Interviewer: The surface in question is a run of loop and short helix with a strand beside it, on the carbohydrate kinase (FGGY) from Richelia intracellularis, or perhaps one domain of it. The binder covering it is a nanobody. Both chains are numbered sequentially from their first residue.

Target: MRGVVIDENKCIVKKIQYHWEITEAREYVVWQKYLSRLLMEIPLEFRLNIHAIAINGTSSTVLTCDAYGQPVQAPMMYNDACPVEILSELRKNVPFNHIVFNTTSSLAKLIWMSKLSYFSNAKYFLHQADWLGFILHRKLGITDYHNALKLGYDVENFQYPNWLEDYSIHINLPQVVAPGTPIA

Starting binder: QVQLQESGGGLVQAGGSLRLSCAKSGRTSRTYRMGWFRQAPGKEREFVAAISRSGRKANYADSVKGRFTILRDKGMNTAYLQMNSLEPEDTAVYYCAATQNLSYYPEDFDFWGQGTQVTVSS

What does the binder meet there?

Designer: Mostly the target's stretch from F158 to L173. Its helix carries two acids, E165 and D166, beside the greasy L164. Past them lie H170, I171, N172 and L173, with K123 on the neighboring strand. The binder's CDR2 brings R53, R56 and K57 to the acids, and R33 in CDR1 packs on E165. CDR3 lies along the 170s. Every structure and every outcome we discuss is a computed prediction; nothing has been measured.

Interviewer: The first trial pairs S54D in CDR2 with S103N in CDR3. In the parent, S54 hydrogen-bonds to the target's D166, and S103 pairs backbone to backbone with I171. Would you tag this variant better, worse or a tie?

Designer: Worse, and by a large predicted margin, so the parent stays. The model gives no trustworthy placement for either new residue. A likely reason is charge: S54D sets an acid where the target already has D166. The pair can't show how much S103N contributes.

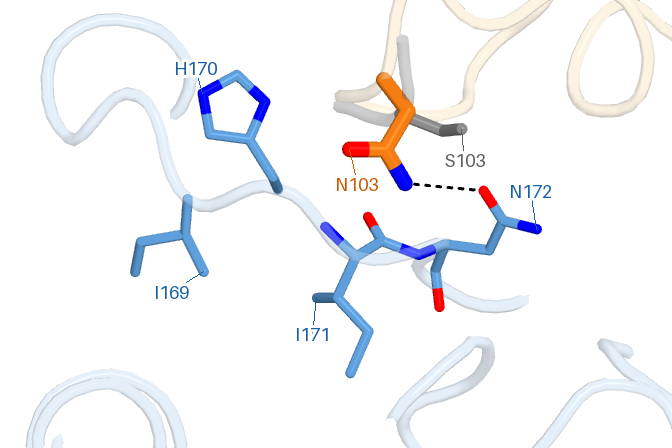
Close-up of S103N, with the old side chain in gray, the new one in orange and the target's I169, H170, I171 and N172 in blue. Here and below, any dashes link polar atoms that lie close in one sampled model; a bond that most other predictions lack is treated as absent in the text.

Interviewer: Next come S54M and K57E, both in CDR2. S54 bonds to the target's D166, and K57 packs on that same acid. Would you expect the pair to loosen the binder's hold?

Designer: Yes, the predicted hold loosens greatly, and the parent is kept. Neither new side chain can be placed with confidence. K57E turns a positive charge negative in front of D166, which probably repels, while methionine gives up serine's polar group.

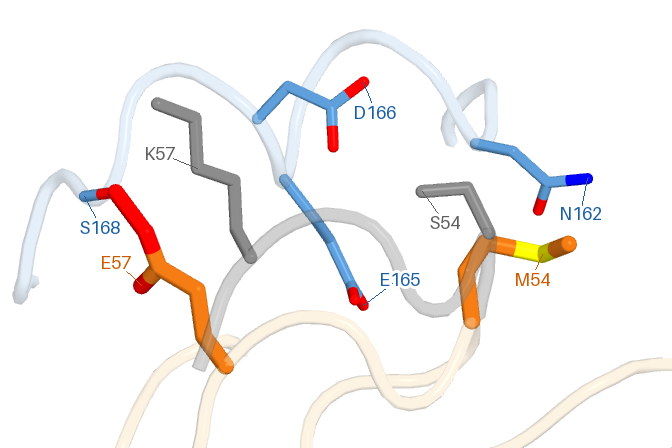
Close-up of K57E and S54M, with the target's N162, E165, D166 and S168.

Interviewer: Now R53N with S54N. R53 is the busiest CDR2 residue: it forms a salt bridge with the target's E165, hydrogen-bonds to Q159, N162 and the backbone of Y160 and P161, and packs on N162 and E165. Its own backbone also bonds to E165. S54 still reaches D166. Does this leave binding unchanged?

Designer: No, predicted binding goes down sharply, and the parent stands. The new contacts can't be read reliably. Asparagine is shorter than arginine and uncharged, so it can't form the salt bridge with E165. That makes R53N a natural suspect, though S54N changes alongside it.

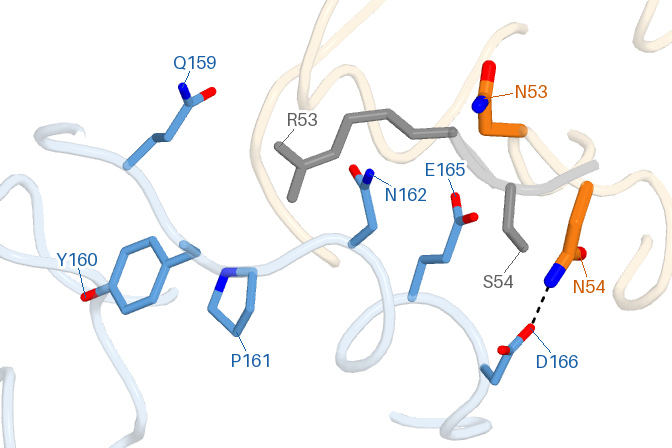
Close-up of R53N and S54N, with the target's Q159, Y160, P161, N162, E165 and D166.

Interviewer: This trial joins R33I in CDR1 to S52G in CDR2. R33 packs on the target's E165, and S52 only grazes E165 and D166. How does the variant compare with the parent in affinity?

Designer: It is predicted to fall far short, so the parent is unchanged. No dependable contacts are modelled for I33 or G52. Isoleucine offers an acid a greasy, neutral surface in place of a positive charge, which may be the larger loss.

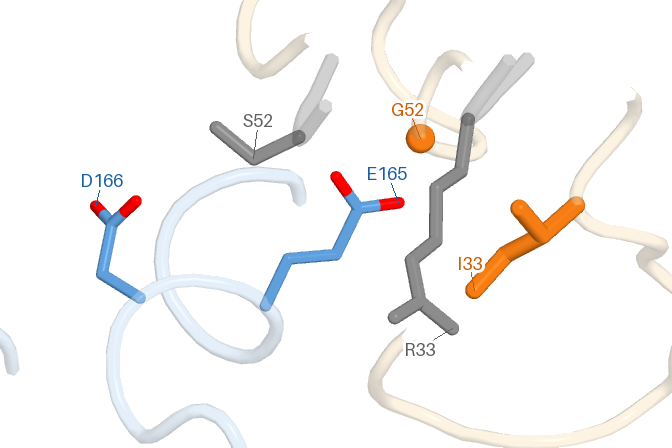
Close-up of S52G and R33I, with the target's E165 and D166.

Interviewer: R30Y in CDR1 comes with N101T in CDR3. R30 hydrogen-bonds to the backbone of the target's F158. N101 packs on N172 and hydrogen-bonds to the backbone of L173. What does the pair do to binding?

Designer: It impairs it badly, by the prediction, and the parent carries on. The model is unsure where either new residue goes. Threonine lacks asparagine's amide group, so N101's contacts may be hard to replace, but the trial doesn't separate that from R30Y.

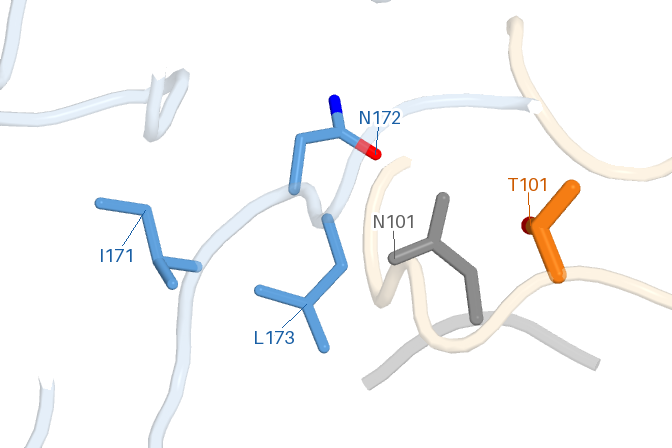
Close-up of N101T, with the target's I171, N172 and L173.

Interviewer: N59L in CDR2 and L102D in CDR3 are next. N59 has only a marginal contact with the target's S168, while L102 packs on L164, E165 and L173. Does the pair weaken or strengthen the grip?

Designer: It weakens the predicted grip a great deal, and the parent remains. Neither replacement has a pose worth interpreting. L102D puts a negative charge among greasy leucines and next to the acidic E165, a poor match on both counts.

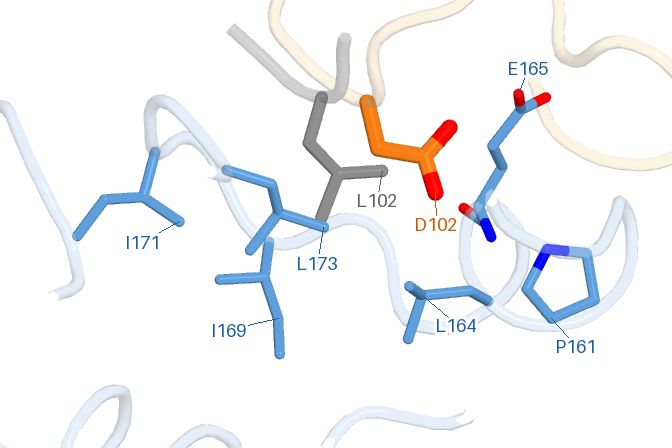
Close-up of L102D, with the variant laid onto the earlier design's pose and the target's P161, L164, E165, I169, I171 and L173.

Interviewer: R53N returns, this time with S103G. R53 has its salt bridge to the target's E165 and its bonds around Q159 to N162; S103 has its backbone pairing with I171. Better, worse or a tie?

Designer: Worse again, with a large predicted drop, so the parent holds its place. The new contacts are too uncertain to describe. The lost charge opposite E165 fits this result as it fits the earlier R53N trial. Glycine may also make the loop more flexible, so the blame stays shared.

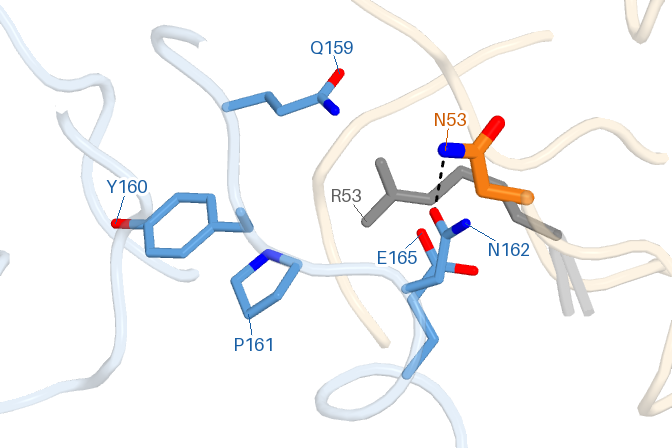
Close-up of R53N, with the target's Q159, Y160, P161, N162 and E165.

Interviewer: Here K57S in CDR2 meets D108S in CDR3. K57 packs on the target's D166, and D108 hydrogen-bonds to N172. Would you expect a looser hold?

Designer: Yes, a looser one is predicted, though the drop is plain rather than large. The parent stays. There is no reliable view of either serine. K57S removes a positive charge facing D166, which probably costs something, and D108S could add to the loss.

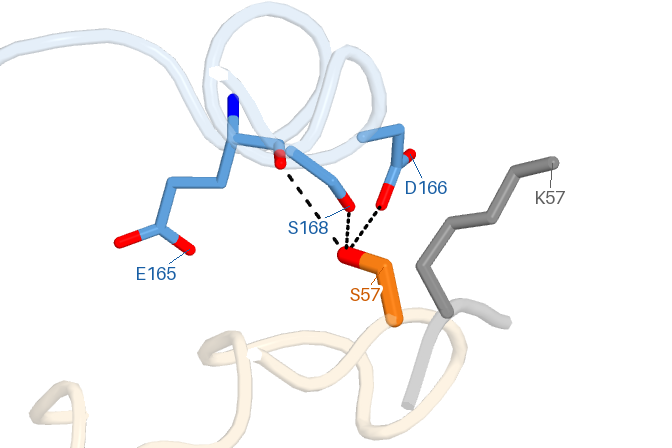
Close-up of K57S, with the target's E165, D166 and S168.

Interviewer: R30V and L102Y form the next pair. R30 holds the backbone of the target's F158, and L102 packs on L164, E165 and L173. Does binding stay unchanged?

Designer: Yes, it is predicted to be about the same, and the parent is retained. V30 now only brushes Q159. Y102 packs on Y160, E165, I169 and L173, and hydrogen-bonds to the backbone of I169, while its own backbone pairs with L173. Nearby, N101 loses its contacts with N172 and L173, and S103 trades its pairing with I171 for a bond to N172. Y104 picks up a bond to the backbone of I169 and packing on I171. Tyrosine is both aromatic and polar, so its gains may offset the losses.

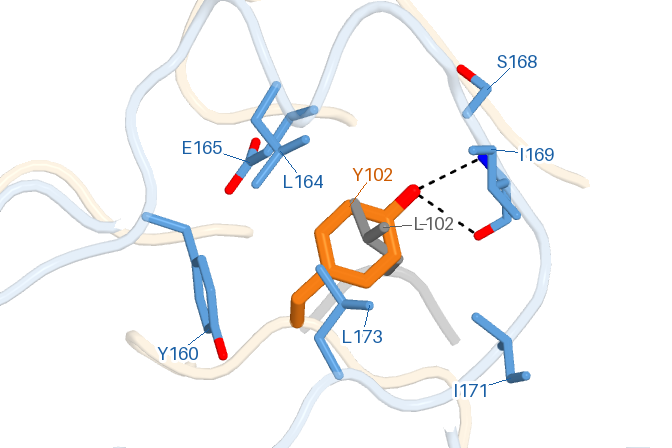
Close-up of L102Y, with the target's Y160, L164, E165, S168, I169, I171 and L173.

Interviewer: K57R is now paired with D108Y. As before, K57 packs on the target's D166 and D108 bonds to N172. How does this variant compare with the parent?

Designer: It is expected to fall far short, and the parent stays. Neither new side chain is placed with any certainty. K57R keeps the positive charge, so suspicion leans toward D108Y, which swaps a small acid for a bulky aromatic ring. That is an inference, not an isolated effect.

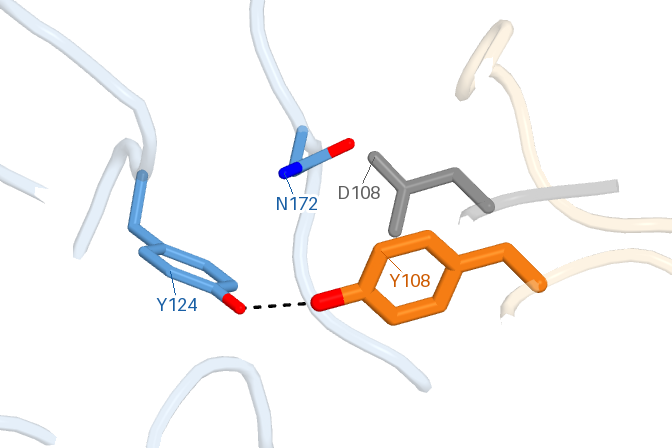
Close-up of D108Y, with the target's Y124 and N172.

Interviewer: Next, N59Q in CDR2 and Y104N in CDR3. N59 has its slight contact with the target's S168. Y104 packs on H170, and its backbone hydrogen-bonds to that residue. What does the pair do?

Designer: It enhances predicted binding by a large margin, and both changes are carried forward in a new parent. Q59 now packs properly on S168, perhaps because glutamine is longer. N104 keeps the same packing and backbone bond to H170 that tyrosine had. Those contacts don't account for so large a gain, and the pair leaves the credit undivided.

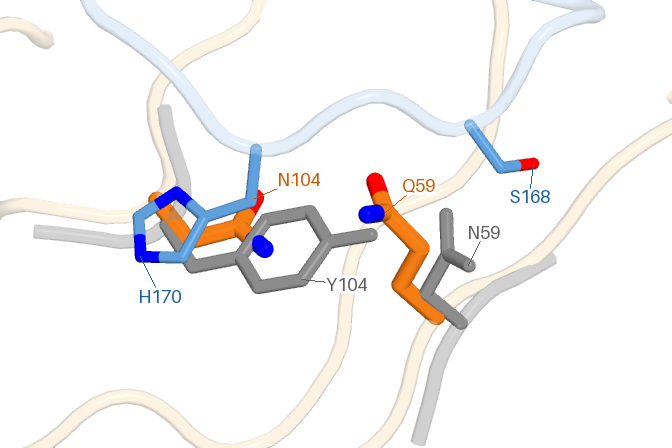
Close-up of Y104N and N59Q, with the target's S168 and H170.

Interviewer: From that parent, N104D and Y105W are tried together in CDR3. N104 packs on the target's H170 and bonds to it through its backbone; Y105 packs on K123 and H170. Is the grip weaker or stronger?

Designer: Much weaker, by the prediction, so the parent with Q59 and N104 stays. The model doesn't settle on a position for either residue. Tryptophan is bulkier than tyrosine and may not fit, but N104D also adds a charge, and the trial can't tell them apart.

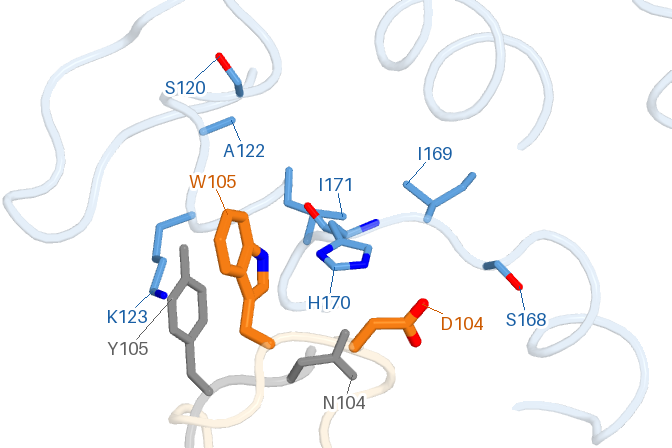
Close-up of Y105W and N104D, with the target's S120, A122, K123, S168, I169, H170 and I171.

Interviewer: R30S and S52T come next. In this parent R30 hydrogen-bonds to the backbone of both N157 and F158 on the target, and S52 packs on E165 and bonds to D166. Better, worse or a tie?

Designer: Worse, a plain predicted loss, and the parent is kept. S30 has no lasting contact with the target. T52 still packs on E165 but drops the bond to D166. Serine is much shorter than arginine, which probably explains the empty space at 30.

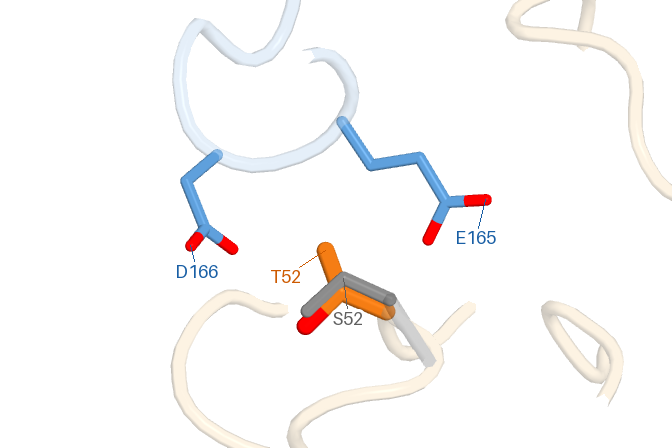
Close-up of S52T, with the target's E165 and D166.

Interviewer: Now R56K in CDR2 with L102F in CDR3. R56 forms a salt bridge with the target's D166; L102 packs on L164, E165, I169 and L173. Does this loosen the hold?

Designer: Yes, somewhat, according to the prediction, and the parent remains. K56 makes only a faint contact with D166. F102 packs on Y160, L164, E165 and L173. Around them, R53 gains a bond to N162 and Q59 moves from S168 to H170, while S52 and S54 both lose their bonds to D166. The weaker engagement of that acid is a plausible cause, since phenylalanine keeps most of leucine's packing.

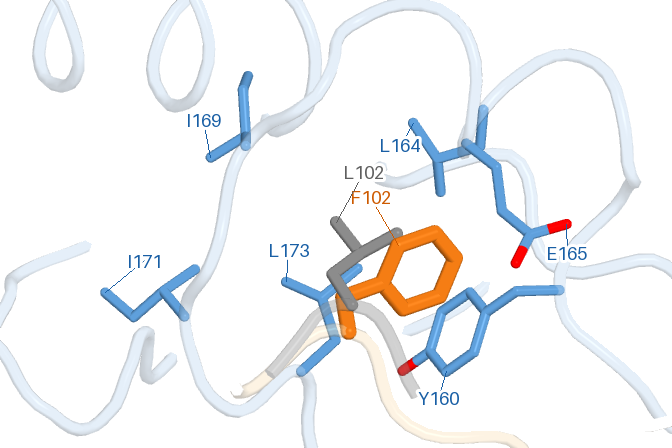
Close-up of L102F, with the target's Y160, L164, E165, I169, I171 and L173.

Interviewer: R30S comes back, now with N104Y, which restores the starting residue at 104. R30 holds the backbone of the target's N157 and F158, and N104 sits on H170. Is binding unchanged?

Designer: No, it is predicted to go down steeply, and the parent stays. The contacts of the new residues can't be resolved. Tyrosine is much larger than asparagine and may suit this spot less well, but R30S was also in an earlier losing pair.

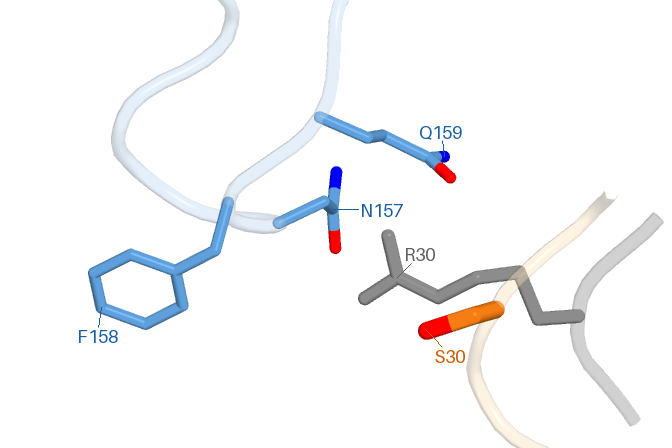
Close-up of R30S, with the target's N157, F158 and Q159.

Interviewer: Q59N, which restores the starting residue at 59, is joined by Y105R. Q59 packs on the target's S168, and Y105 on K123 and H170. How does the variant compare with the parent?

Designer: It is predicted to outperform it, by a plain margin, and becomes the new parent. N59 now packs on H170. R105 still packs on K123 and adds a hydrogen bond to Y124. R33 and the backbone of L102 both gain bonds to H170, while S52 and S54 lose theirs to D166, and N104 loses its backbone bond to H170. Arginine's polar, hydrogen-bonding end may suit Y124, though its charge beside K123 looks unfavorable, and Q59N could share the credit.

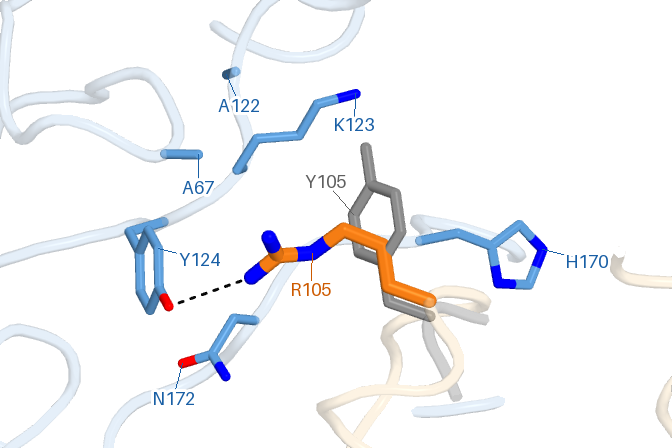
Close-up of Y105R, with the target's A67, A122, K123, Y124, H170 and N172.

Interviewer: On this parent, R30K and R33N change CDR1. R30 bonds to the backbone of the target's N157 and F158 and to Q159, which it also packs on. R33 packs on E165 and bonds to H170. What happens to binding?

Designer: It is badly impaired in the prediction, and the parent stands. The whole pose shifts. K30 just grazes F158 and V176, and N33 finds no stable partner. T31 gains a bond to Q159, S52 swaps packing on E165 for a bond to it, and R53 packs on Y160 but loses its packing on N162 and its backbone bond to E165. Asparagine's missing charge near E165 probably hurts, while K30 shows that keeping a charge does not by itself keep arginine's contacts.

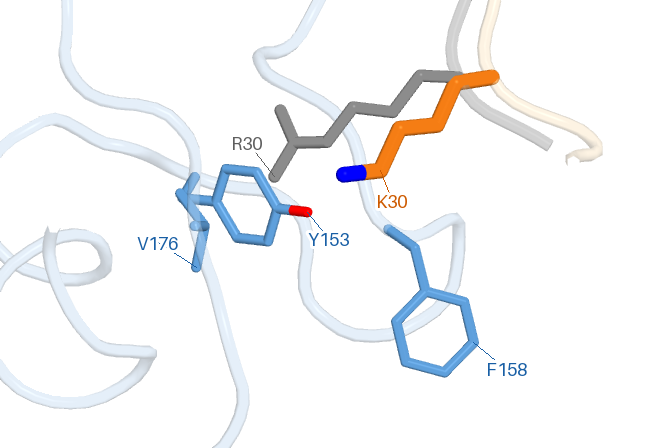
Close-up of R30K, with the old binder laid onto the new pose and the target's Y153, F158 and V176.

Interviewer: R53S and N104G are tried together. R53 has its salt bridge with the target's E165, a backbone bond to it, packing on N162 and E165, and bonds to the backbone of Y160 and P161. N104 packs on H170. Does the grip weaken or strengthen?

Designer: It weakens greatly, by the prediction, so the parent is kept. The pose shifts here too. S53 hydrogen-bonds to E165 through both side chain and backbone, but G104 touches nothing steadily. R30 loses F158 and R33 loses H170. S52 bonds to E165 instead of packing on it, S54 packs on N162, and Q100 packs on N172. A neutral serine can't replace arginine's salt bridge, and glycine has no side chain to rest on H170.

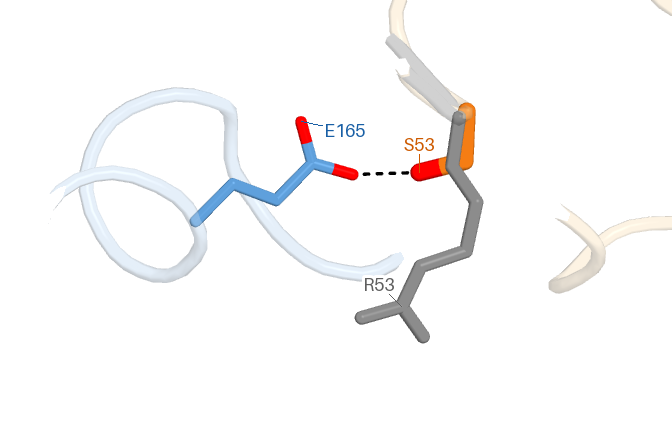
Close-up of R53S, with the old binder laid onto the new pose and the target's E165.

Interviewer: Which design does that leave as the overall best?

Designer: The one carrying Y104N and Y105R, with position 59 back to its original asparagine. It is predicted to bind far better than the start, and its modelled interface is held with moderate confidence.

Final binder: QVQLQESGGGLVQAGGSLRLSCAKSGRTSRTYRMGWFRQAPGKEREFVAAISRSGRKANYADSVKGRFTILRDKGMNTAYLQMNSLEPEDTAVYYCAATQNLSNRPEDFDFWGQGTQVTVSS

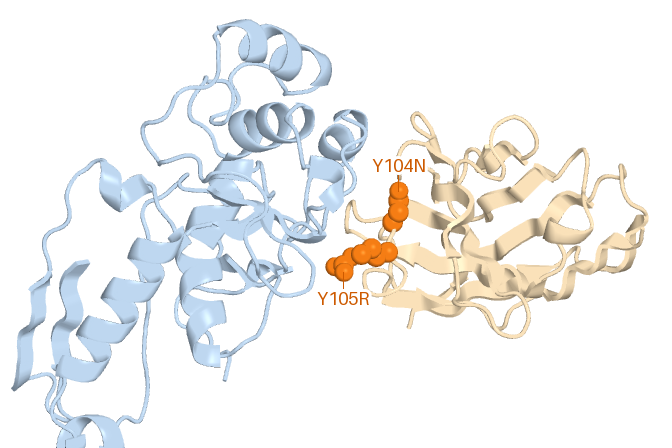
The whole final complex, with the target in pale blue, the binder in pale orange and the side chains that differ from the start as orange spheres.

Interviewer: What, then, does this target want from a binder?

Designer: The predictions favor positive charge facing E165 and D166. R53 is the clearest case: asparagine, tried twice, and serine all come with large losses. R33 fares no better as isoleucine or asparagine. R56 and K57 also look worth keeping, though K57R loses beside D108Y, so charge alone is no guarantee. Next to them, small, polar S52 and S54 are best left alone, and an acid at 54 or 57 is best avoided.

Position 102 wants a large, greasy or aromatic side chain: leucine serves well, tyrosine comes out level in its pair, phenylalanine loses some ground, and aspartate fails. At 104 the predictions favor asparagine over tyrosine, aspartate or glycine, and at 105 arginine over tyrosine, with tryptophan a poor choice. N101, S103 and D108 are safest unchanged.

R30 is usually worth keeping for its hold on the loop at N157 and F158, although valine breaks even alongside L102Y. At 59, asparagine and glutamine both appear in improved designs, while leucine appears only in a losing pair. Since every trial changes two positions at once, each of these lessons is a lean, not a proof.